Designing a minibinder against a myoglobin-like protein from Gigantopelta aegis

The binder covers a largely helical face of this myoglobin-like protein, where an exposed stretch of nonpolar and charged side chains runs beside a pocket lined with aromatic, aliphatic and histidine residues. The target sequence may be one domain of the full protein.

Target: MCETIKADWNNKIAKDLQGHGTAIFVNFLIANPDEQKKFTKFATVAADGLPGNSQLQAHALVVMKKLGEIINAPDINAATKDLAASHKTMNVLVPNFKKLFVVIVDYVVAKAGADRGTWTAALDAIAVAIGSQQG

Starting binder, 67 residues: MSPYERLIEEFAAEFRELFPGLSEEELRRMAKEAVLMYLDGGFYPPQPTDPEAVDAAMEEKIRELRQ

In silico complex, binder last:
């Protein structure tokens, strides 16, 4: 990843992975209600219950730790190999990841003053890496 | 301490801060689920959801590392 993306993540987002992760996932599910069905532990939680839901909070922390690993990785193909394979078996493909990624871009632009073009390109590169390994 | 035991302890410590009302047994089970999800790529939910399935999946991951 380019150094600007790494700096935004490591100096701003990583200061509160839990808080930012929860906000991102709440935004993601509110924007994409059909995706919420895939998260069986909070599939039926009403929108106003999502921010305080402990299962969502725990899940979001794991997502943020993995995303940080990918952003900081020297080789995103290597960093996404297991993710690509496991999510293919769950029929979670590039369109699903892009729904999450656009929410992440919106969030970091708003909360970290991140450059939209740079972050969009970085997350598109992750989606390409995942898609190329899913076949 | 194995790399997986270290990850479990790291997640449990974070969950202890987040969920102070949970027992140590509940925190550790959540941590095992989190480690399994993290190892599988970590964006969409892990498949095992009951305690016995989580324990079995974790033992399988540990065994795979030693091969």
């Amino acid at each position: 990843m380019c150094e600007t993306i790494k700096a935004d993540w490591n100096n701003k987002i990583a200061k509160d992975l839990q808080g930012h992760g929860t906000a991102i996932f709440v935004n993601f599910l509110i924007a994409n209600p059909d995706e919420q069905k895939k998260f069986t532990k909070f599939a039926t939680v009403a929108a106003d219950g999502l921010p305080g839901n402990s299962q969502l909070q725990a899940h979001a922390l794991v997502v943020m730790k993995k995303l940080g690993e990918i952003i900081n990785a020297p080789d995103i193909n290597a960093a996404t190999k297991d993710l690509a394979a496991s999510h293919k078996t769950m029929n979670v493909l590039v369109p699903n990841f892009k729904k999450l990624f656009v929410v992440i871009v919106d969030y970091v632009v708003a909360k970290a003053g991140a450059d939209r073009g740079t972050w969009t390109a970085a997350l598109d590169a992750i989606a390409v890496a995942i898609g190329s390994q899913q076949g | 301490m194995s790399p997986y035991e270290r990850l479990i302890e790291e997640f449990a410590a974070e969950f202890r801060e987040l969920f102070p009302g949970l027992s140590e047994e509940e925190l550790r089970r959540m941590a095992k689920e989190a480690v399994l999800m993290y190892l599988d790529g970590g964006f969409y939910p892990p498949q095992p959801t009951d305690p016995e399935a989580v324990d079995a999946a974790m033992e399988e991951k540990i065994r795979e590392l030693r091969q």

The binder lays its first two helices along the exposed stretch and reaches into the pocket with the loop after helix 2. All structures and outcomes here are computed, and none has been checked by experiment. Each step mutates the best design so far, called the parent. Mutated residues always belong to the binder, and the partners they touch belong to the target.

Step 1. Phe11 in helix 1 packs against target Val62 and Lys65, Phe19 in the following loop rests on Ser54 and Gln57, and Leu39 in helix 2 grazes Asp82. What do Phe11→Asp, Phe19→Asn and Leu39→Lys do together? Prediction: The variant comes out far behind, with no reliable placement on the target. Making three hydrophobic residues polar probably sacrifices packing, at the interface or within the binder, but their separate effects are unknown.

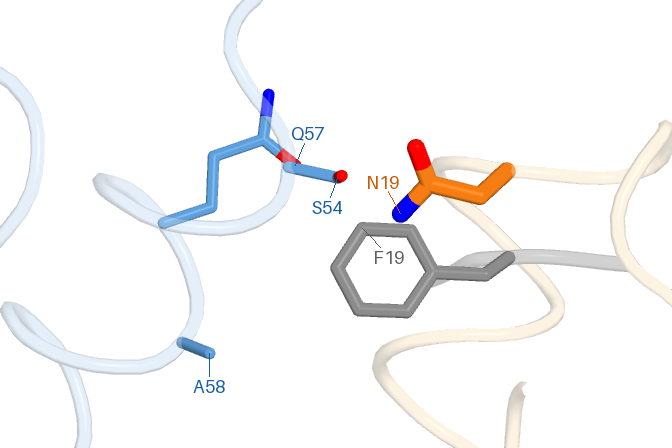
Phe19→Asn near target Ser54, Gln57 and Ala58, with the old side chain gray, the new one orange and target residues blue. These views use one predicted model apiece and draw its polar contacts as dashes; the text goes by what most predictions agree on, which may be fewer bonds.

Step 2. Gly41, at the start of the pocket loop, lightly touches target Lys66, Leu83 and His87. How does Gly41→Asp fare alongside Phe19→Asn, which replaces the ring on Ser54 and Gln57? Prediction: Binding is predicted to weaken sharply, and the pose is again uncertain. Aspartate may crowd a spot where glycine needs almost no room, although losing Phe19 could also be responsible.

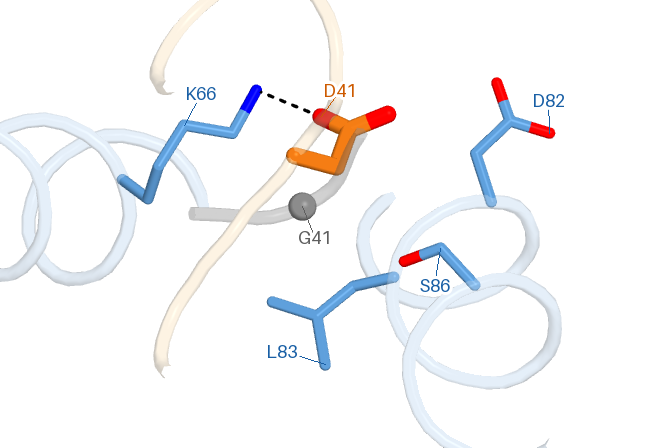
Gly41→Asp with target Lys66, Asp82, Leu83 and Ser86.

Step 3. Phe11→Tyr adds a hydroxyl to the ring on target Val62 and Lys65, and Gly41→Ala adds a methyl beside Lys66, Leu83 and His87. What follows? Prediction: The modelled interface deteriorates. Tyr11 keeps the old partners, Ala41 presses on Lys66, Asp82 and Leu83, and binder Phe43 gains Leu100. Extra contacts need not mean a better fit: the methyl may disturb a turn suited to glycine, though it is not tested alone.

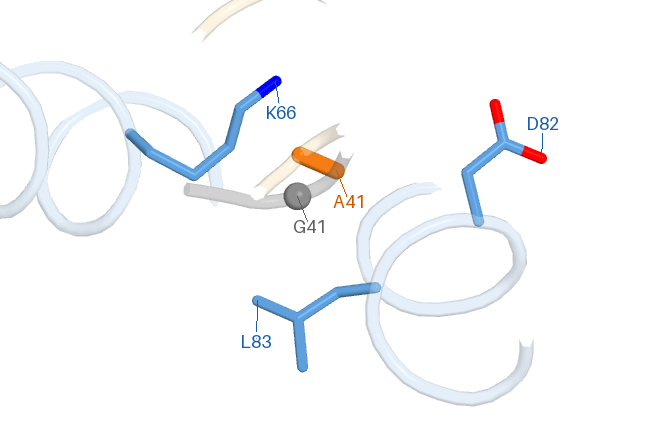
Gly41→Ala with target Lys66, Asp82 and Leu83.

Step 4. Tyr44 hydrogen-bonds to target Glu35 and packs among Lys38, Phe39, His87 and Val92, while Ala34 just reaches Val62 and Gly41 skims Leu83 and its neighbors. What is the effect of Ala34→Glu, Gly41→Arg and Tyr44→Ile? Prediction: This design falls far behind, and no dependable complex emerges. Isoleucine lacks tyrosine's reach and hydroxyl, and two tiny residues become large and charged, so there are several plausible causes.

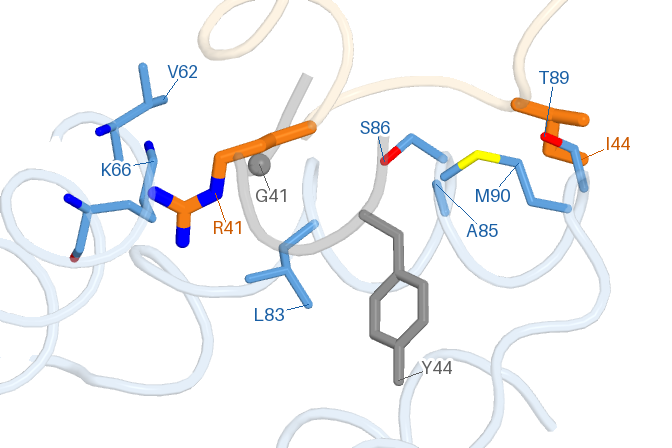
Tyr44→Ile and Gly41→Arg laid onto the parent's pose, with target residues including Lys66, Leu83, Ser86 and Met90.

Step 5. Further along the pocket loop, Pro45 packs against target Lys38, Phe39 and His59, and Gln47 brushes Met90. How do Pro45→Ala and Gln47→Leu compare with the parent? Prediction: The pair comes out ahead and is carried forward. Ala45 touches His59, His87 and Met90 only lightly, while Leu47 packs on Lys41 and His59. Binder Gly42 gains a backbone hydrogen bond to His87, Phe43 reaches Ile70 and Phe15 reaches Leu61. Removing proline's constraint may let the loop settle, and leucine can cover the nonpolar stem of a lysine; either could contribute.

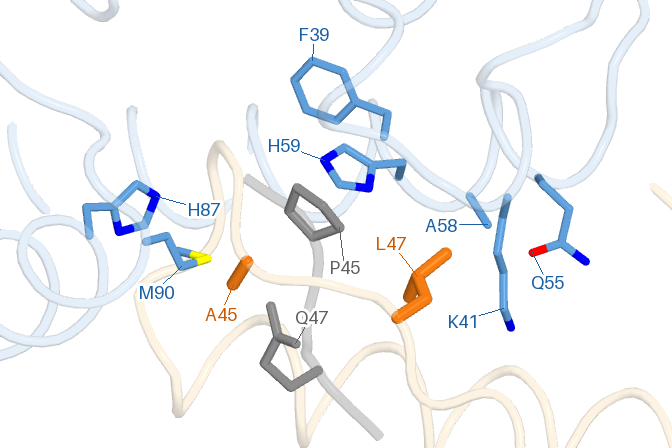
Pro45→Ala and Gln47→Leu with target residues including Lys41, His59, His87 and Met90.

Step 6. Phe11 now lies on target Leu61, Val62 and Lys65. In helix 2, Met37 packs on His59 and Val62, and the backbone of Asp40 bonds to Ser86. What comes of Phe11→Tyr, Met37→Leu and Asp40→Asn? Prediction: The modelled interface improves, making this the new parent. Tyr11 stays on Val62 and Lys65, and Leu37 and Asn40 keep their predecessors' contacts. Binder Ala45 gains a backbone hydrogen bond to His87 and Tyr44 reaches Met90, though Phe43 and Phe15 lose some packing. These shifts do not clearly explain the gain, but Tyr11 is evidently tolerable, which points further toward Ala41 in step 3.

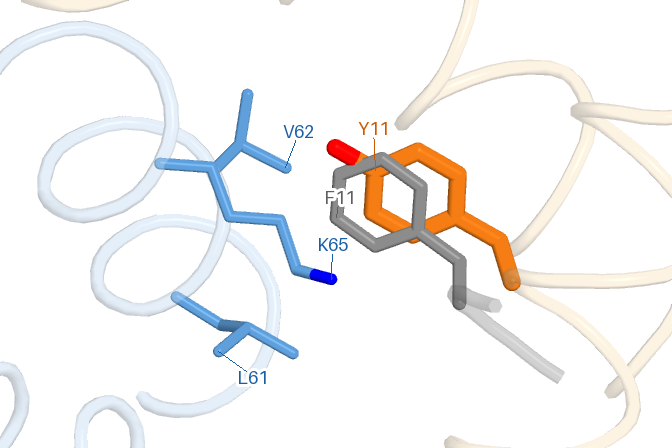
Phe11→Tyr with target Leu61, Val62 and Lys65.

Step 7. Glu33 forms a salt bridge with target Lys41, Leu37 sits on His59 and Val62, and Tyr44 hydrogen-bonds to Glu35 and the backbone of Asn96. What happens with Glu33→Asp, Leu37→Tyr and Tyr44→Met? Prediction: A large weakening of binding is predicted. Asp33 keeps the bridge, and Tyr37 adds a hydrogen bond to His59. Met44 packs among Phe28, Phe39, Val92, Asn96 and Phe97 but cannot replace the hydroxyl's bonds. That loss is one likely cost, and bulk at position 37 may be another.

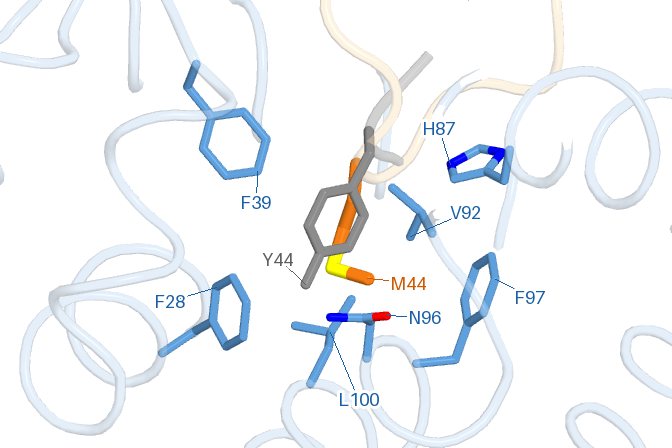
Tyr44→Met with target residues including Phe28, Phe39, Val92 and Phe97.

Step 8. Phe15 in helix 1 covers target Ala58, and Leu37 covers His59 and Val62. Where do Phe15→Met and Leu37→Tyr leave the design? Prediction: It lands far behind the parent. Met15 hardly reaches Ala58, and although Tyr37 keeps leucine's partners, binder Gly42 loses its bond to His87 and Tyr44 shifts. A ring at 37 may displace the pocket loop, while methionine probably covers the small alanine less well than phenylalanine does.

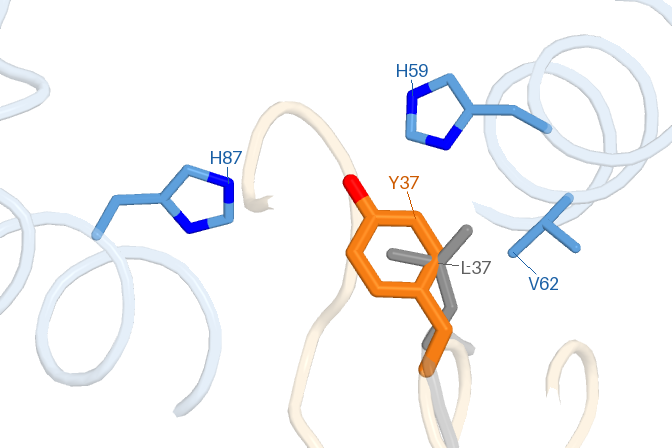
Leu37→Tyr with target His59, Val62 and His87.

Step 9. Phe19 rests on target Ser54 and Gln57, and Ala45 bonds to His87 through its backbone. What do Phe19→Tyr and Ala45→Gln bring? Prediction: The modelled interface deteriorates. Tyr19 stays on Ser54 and hydrogen-bonds to Gln57, while Gln45 packs on Met90 without the bond to His87. An exposed hydrogen bond competes with water and may be too small a gain to offset a disturbed pocket loop.

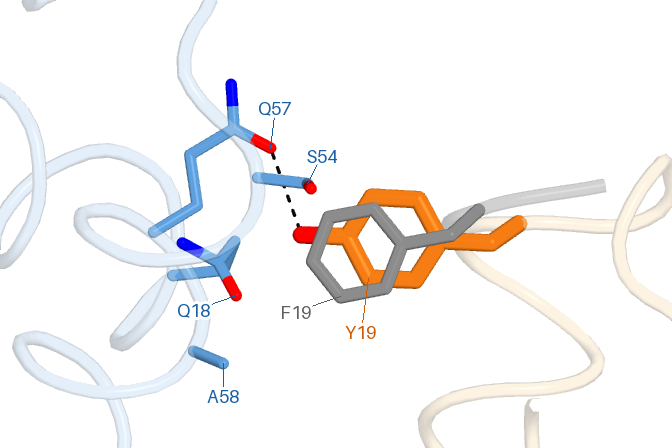
Phe19→Tyr with target Gln18, Ser54, Gln57 and Ala58.

Step 10. Tyr44 sits between target Lys38, Phe39 and Val92 and bonds to Glu35, while Pro46 packs on Met90. How do Tyr44→Arg and Pro46→Leu perform? Prediction: They are predicted to weaken binding greatly. Arg44 retains some packing, but loses the bonds to Glu35 and Asn96 and puts positive charge close to Lys38. Leu46 scarcely meets Met90, and binder Ala45 loses its bond to His87. Repulsion and a looser loop may both add to the cost of removing tyrosine.

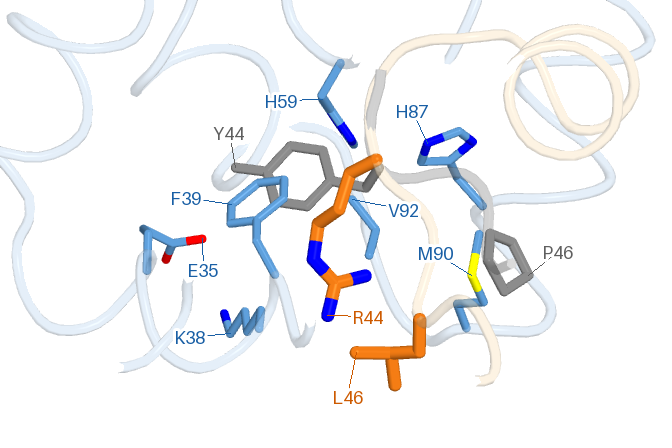
Tyr44→Arg and Pro46→Leu with target residues including Glu35, Lys38, His87 and Met90.

Step 11. Neither Leu22, in the loop after helix 1, nor binder Arg66, in helix 3, touches the target consistently. What results from Leu22→Lys and Arg66→Glu? Prediction: The variant comes out ahead and becomes the parent. Lys22 hydrogen-bonds to target Ser54, while Glu66 makes no lasting contact. Binder Leu47 adds a backbone bond to Thr40, and Tyr38 trades packing on Lys65 for Glu69. A long polar side chain plausibly suits the exposed edge, but an indirect effect of the charge reversal cannot be excluded.

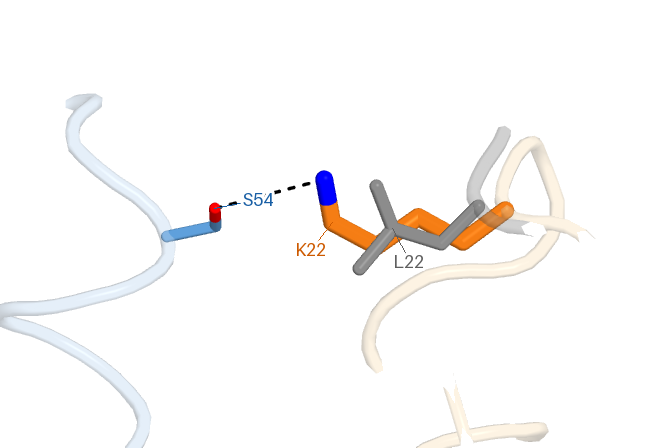
Leu22→Lys with target Ser54.

Step 12. Binder Leu18 packs on target Gln18, and Phe19 on Ser54 and Gln57. What is expected of Leu18→Ala with Phe19→Arg? Prediction: Binding is predicted to weaken. Ala18 loses steady contact, and Arg19 packs on and hydrogen-bonds to Gln57 but leaves Ser54. The recently gained bonds from binder Lys22 and Leu47 also disappear. This edge seems to need hydrophobic bulk from the binder even though its target partners are polar.

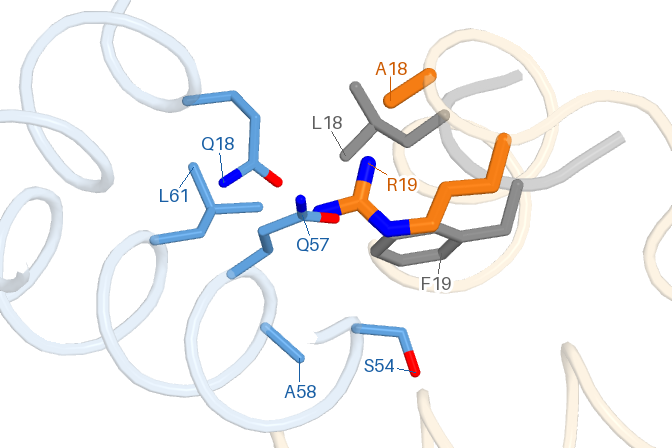
Phe19→Arg and Leu18→Ala with target residues including Gln18, Ser54 and Gln57.

Step 13. Tyr11 lies on target Val62 and Lys65, and Leu37 on His59 and Val62. How does the design respond to Tyr11→Trp and Leu37→Phe? Prediction: The modelled interface deteriorates badly. Trp11 keeps the same partners and Phe37 adds Val63, but binder Ala45 loses its bond to His87. Every variant with a ring at 37 has fallen far behind, which suggests limited room there, although tryptophan may share the blame.

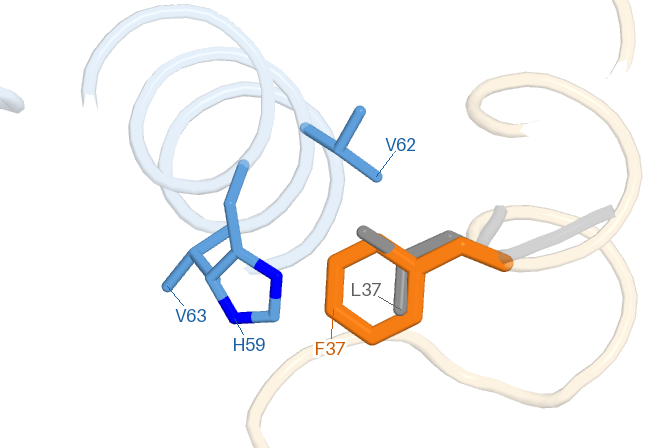
Leu37→Phe with target His59, Val62 and Val63.

Step 14. Glu33 pairs with target Lys41, while Tyr38 packs on Lys66 and Glu69 and hydrogen-bonds to the latter. What do Glu33→Gln and Tyr38→Asp change? Prediction: The design comes out behind. Gln33 only packs on Lys41, and Asp38 forms a salt bridge with Lys66 but gives up Glu69. Binder Ala45 again loses its bond to His87. The new charge pair apparently cannot repay the loss of both the old pair and the ring.

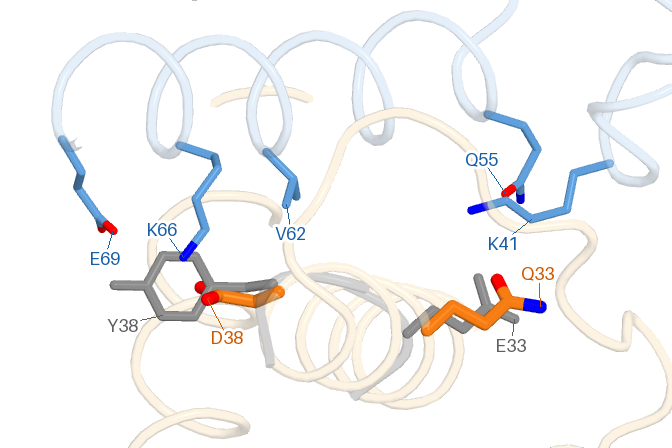
Tyr38→Asp and Glu33→Gln with target residues including Lys41, Lys66 and Glu69.

Step 15. Phe43 sits in the pocket among target Val63, Leu67, Ile70, Leu83, His87, Phe97 and Leu100, and Phe19 lies on Ser54 and Gln57. What follows from Phe19→Gln and Phe43→Thr? Prediction: The variant drops far behind and has no trustworthy pose. Small, polar threonine would leave much of the greasy pocket empty. That is the likeliest cause, though the poses were also uncertain when Phe19 became asparagine.

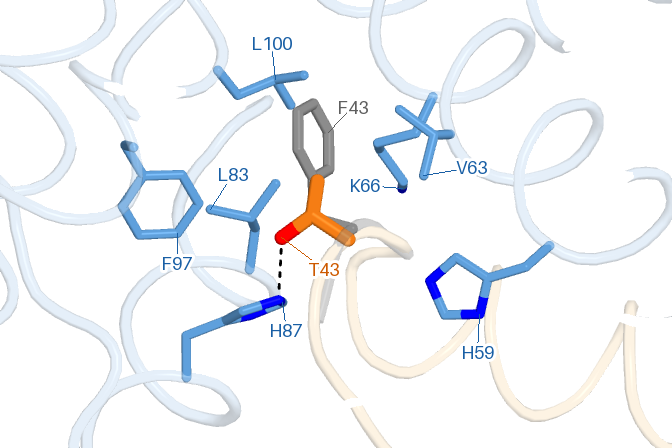
Phe43→Thr with target residues including Val63, Leu83, His87, Phe97 and Leu100.

Step 16. Phe15 packs on target Ala58 and Leu61, and binder Leu18 on target Gln18. How do Phe15→Leu and Leu18→Ala fare? Prediction: Weaker binding is predicted. Leu15 keeps Ala58 but not Leu61, and Ala18 still touches Gln18 this time. Binder Lys22 loses its bond to Ser54, and Tyr38 its packing on Glu69. The smaller side chains probably leave helix 1 less firmly seated.

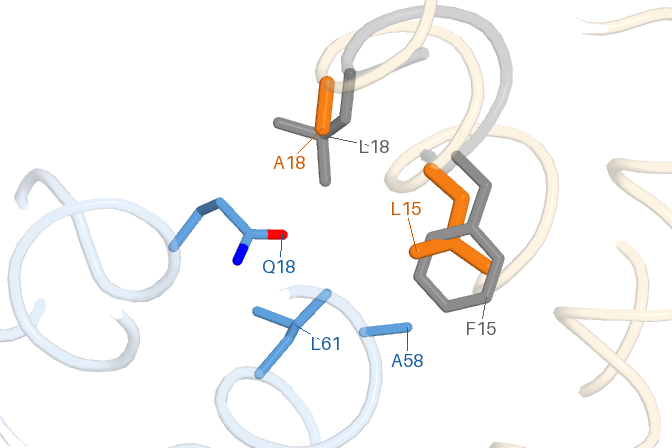
Phe15→Leu and Leu18→Ala with target Gln18, Ala58 and Leu61.

Step 17. Leu37 contacts target His59 and Val62, and the backbone of Ala45 bonds to His87. What happens with Leu37→Met, which restores the starting residue, and Ala45→Leu? Prediction: This pair ends up behind the parent. Met37 has the same partners as leucine, while Leu45 packs on Met90 in place of bonding to His87. Glutamine behaved the same way in step 9, suggesting that a larger side chain at 45 pulls the backbone out of position.

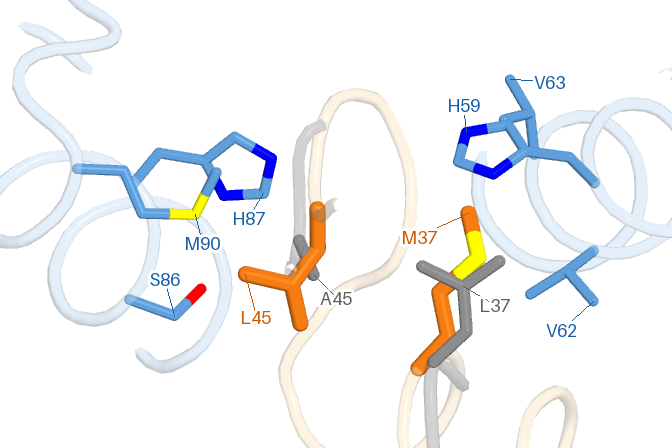
Ala45→Leu and Leu37→Met with target residues including His59, Val62, His87 and Met90.

Step 18. Phe19 covers target Ser54 and Gln57, and Tyr44 packs on Phe39 and Val92 while bonding to Glu35 and Asn96. What is the outcome of Phe19→His and Tyr44→Gln? Prediction: The modelled interface deteriorates severely. His19 retains only Ser54. Gln44 keeps Lys38, Phe39 and its backbone bond to His87, but loses Glu35, Val92 and Asn96. Binder Gly42 and Ala45 lose their bonds to His87, and Lys22 its bond to Ser54, so the tyrosine may help brace the whole pocket loop.

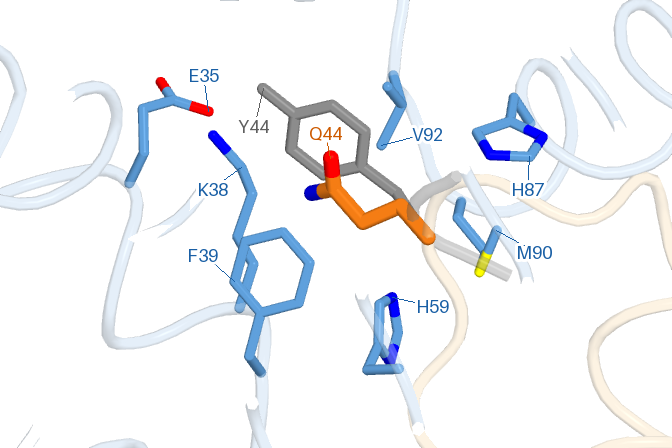
Tyr44→Gln with target residues including Glu35, Lys38, Phe39, His87 and Val92.

Step 19. Ala34 grazes target Val62, Tyr38 engages Lys66 and Glu69, and Gly41 lies just against Lys66 and Leu83. What do Ala34→Leu, Tyr38→Asn and Gly41→Glu do? Prediction: The design comes out far behind, without a credible placement. The mutations cannot be separated, but every variant that replaces Gly41 or Ala34 has lost ground. Their light contacts may mark a close approach with little room for larger side chains.

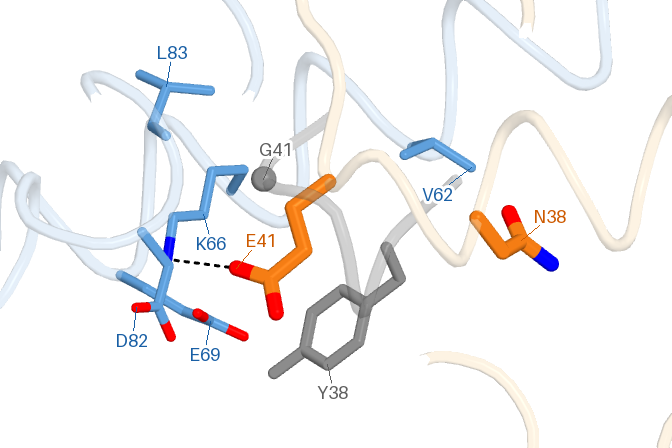
Gly41→Glu and Tyr38→Asn with target residues including Lys66, Glu69, Asp82 and Leu83.

The best design overall comes from step 11. It carries Phe11→Tyr, Leu22→Lys, Met37→Leu, Asp40→Asn, Pro45→Ala, Gln47→Leu and Arg66→Glu, and comes out far ahead of the start in the prediction, with a confidently modelled interface.

Final binder: MSPYERLIEEYAAEFRELFPGKSEEELRRMAKEAVLLYLNGGFYAPLPTDPEAVDAAMEEKIRELEQ

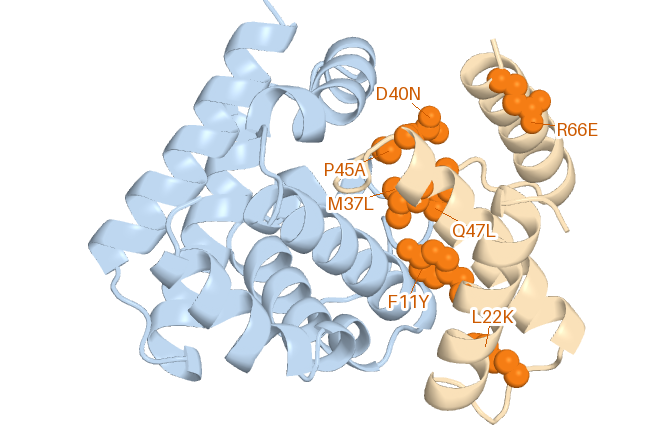
The whole final complex, with the target pale blue, the binder pale orange and the side chains that differ from the start as orange spheres.

What does this target want from a binder? Since mutations always came in groups, each preference is an inference. Above all, the predictions favor a loop carrying two aromatic anchors: Phe43 in the target's hydrophobic pocket, and Tyr44 against Phe39 and Val92, hydrogen-bonded to Glu35 and Asn96. Around them they favor glycine at binder position 41, alanine at 45 and leucine at 47, with the loop backbone free to bond to target His87, His59 and Thr40.

Along the helices and the loop between them, the predictions favor tyrosine or phenylalanine at binder position 11, phenylalanine at 15 and 19, leucine at 18 and a medium aliphatic residue such as leucine at 37. Together these cover the target from Gln18 and Ser54 to Lys65. At the edges, the favored design pairs binder Lys22 with target Ser54, Glu33 with Lys41 and Tyr38 with Glu69. The changes to avoid, on these predictions, are larger side chains at binder positions 34, 41 and 45, rings at 37, replacement of either anchor, and trading away hydrophobic packing for an exposed polar contact.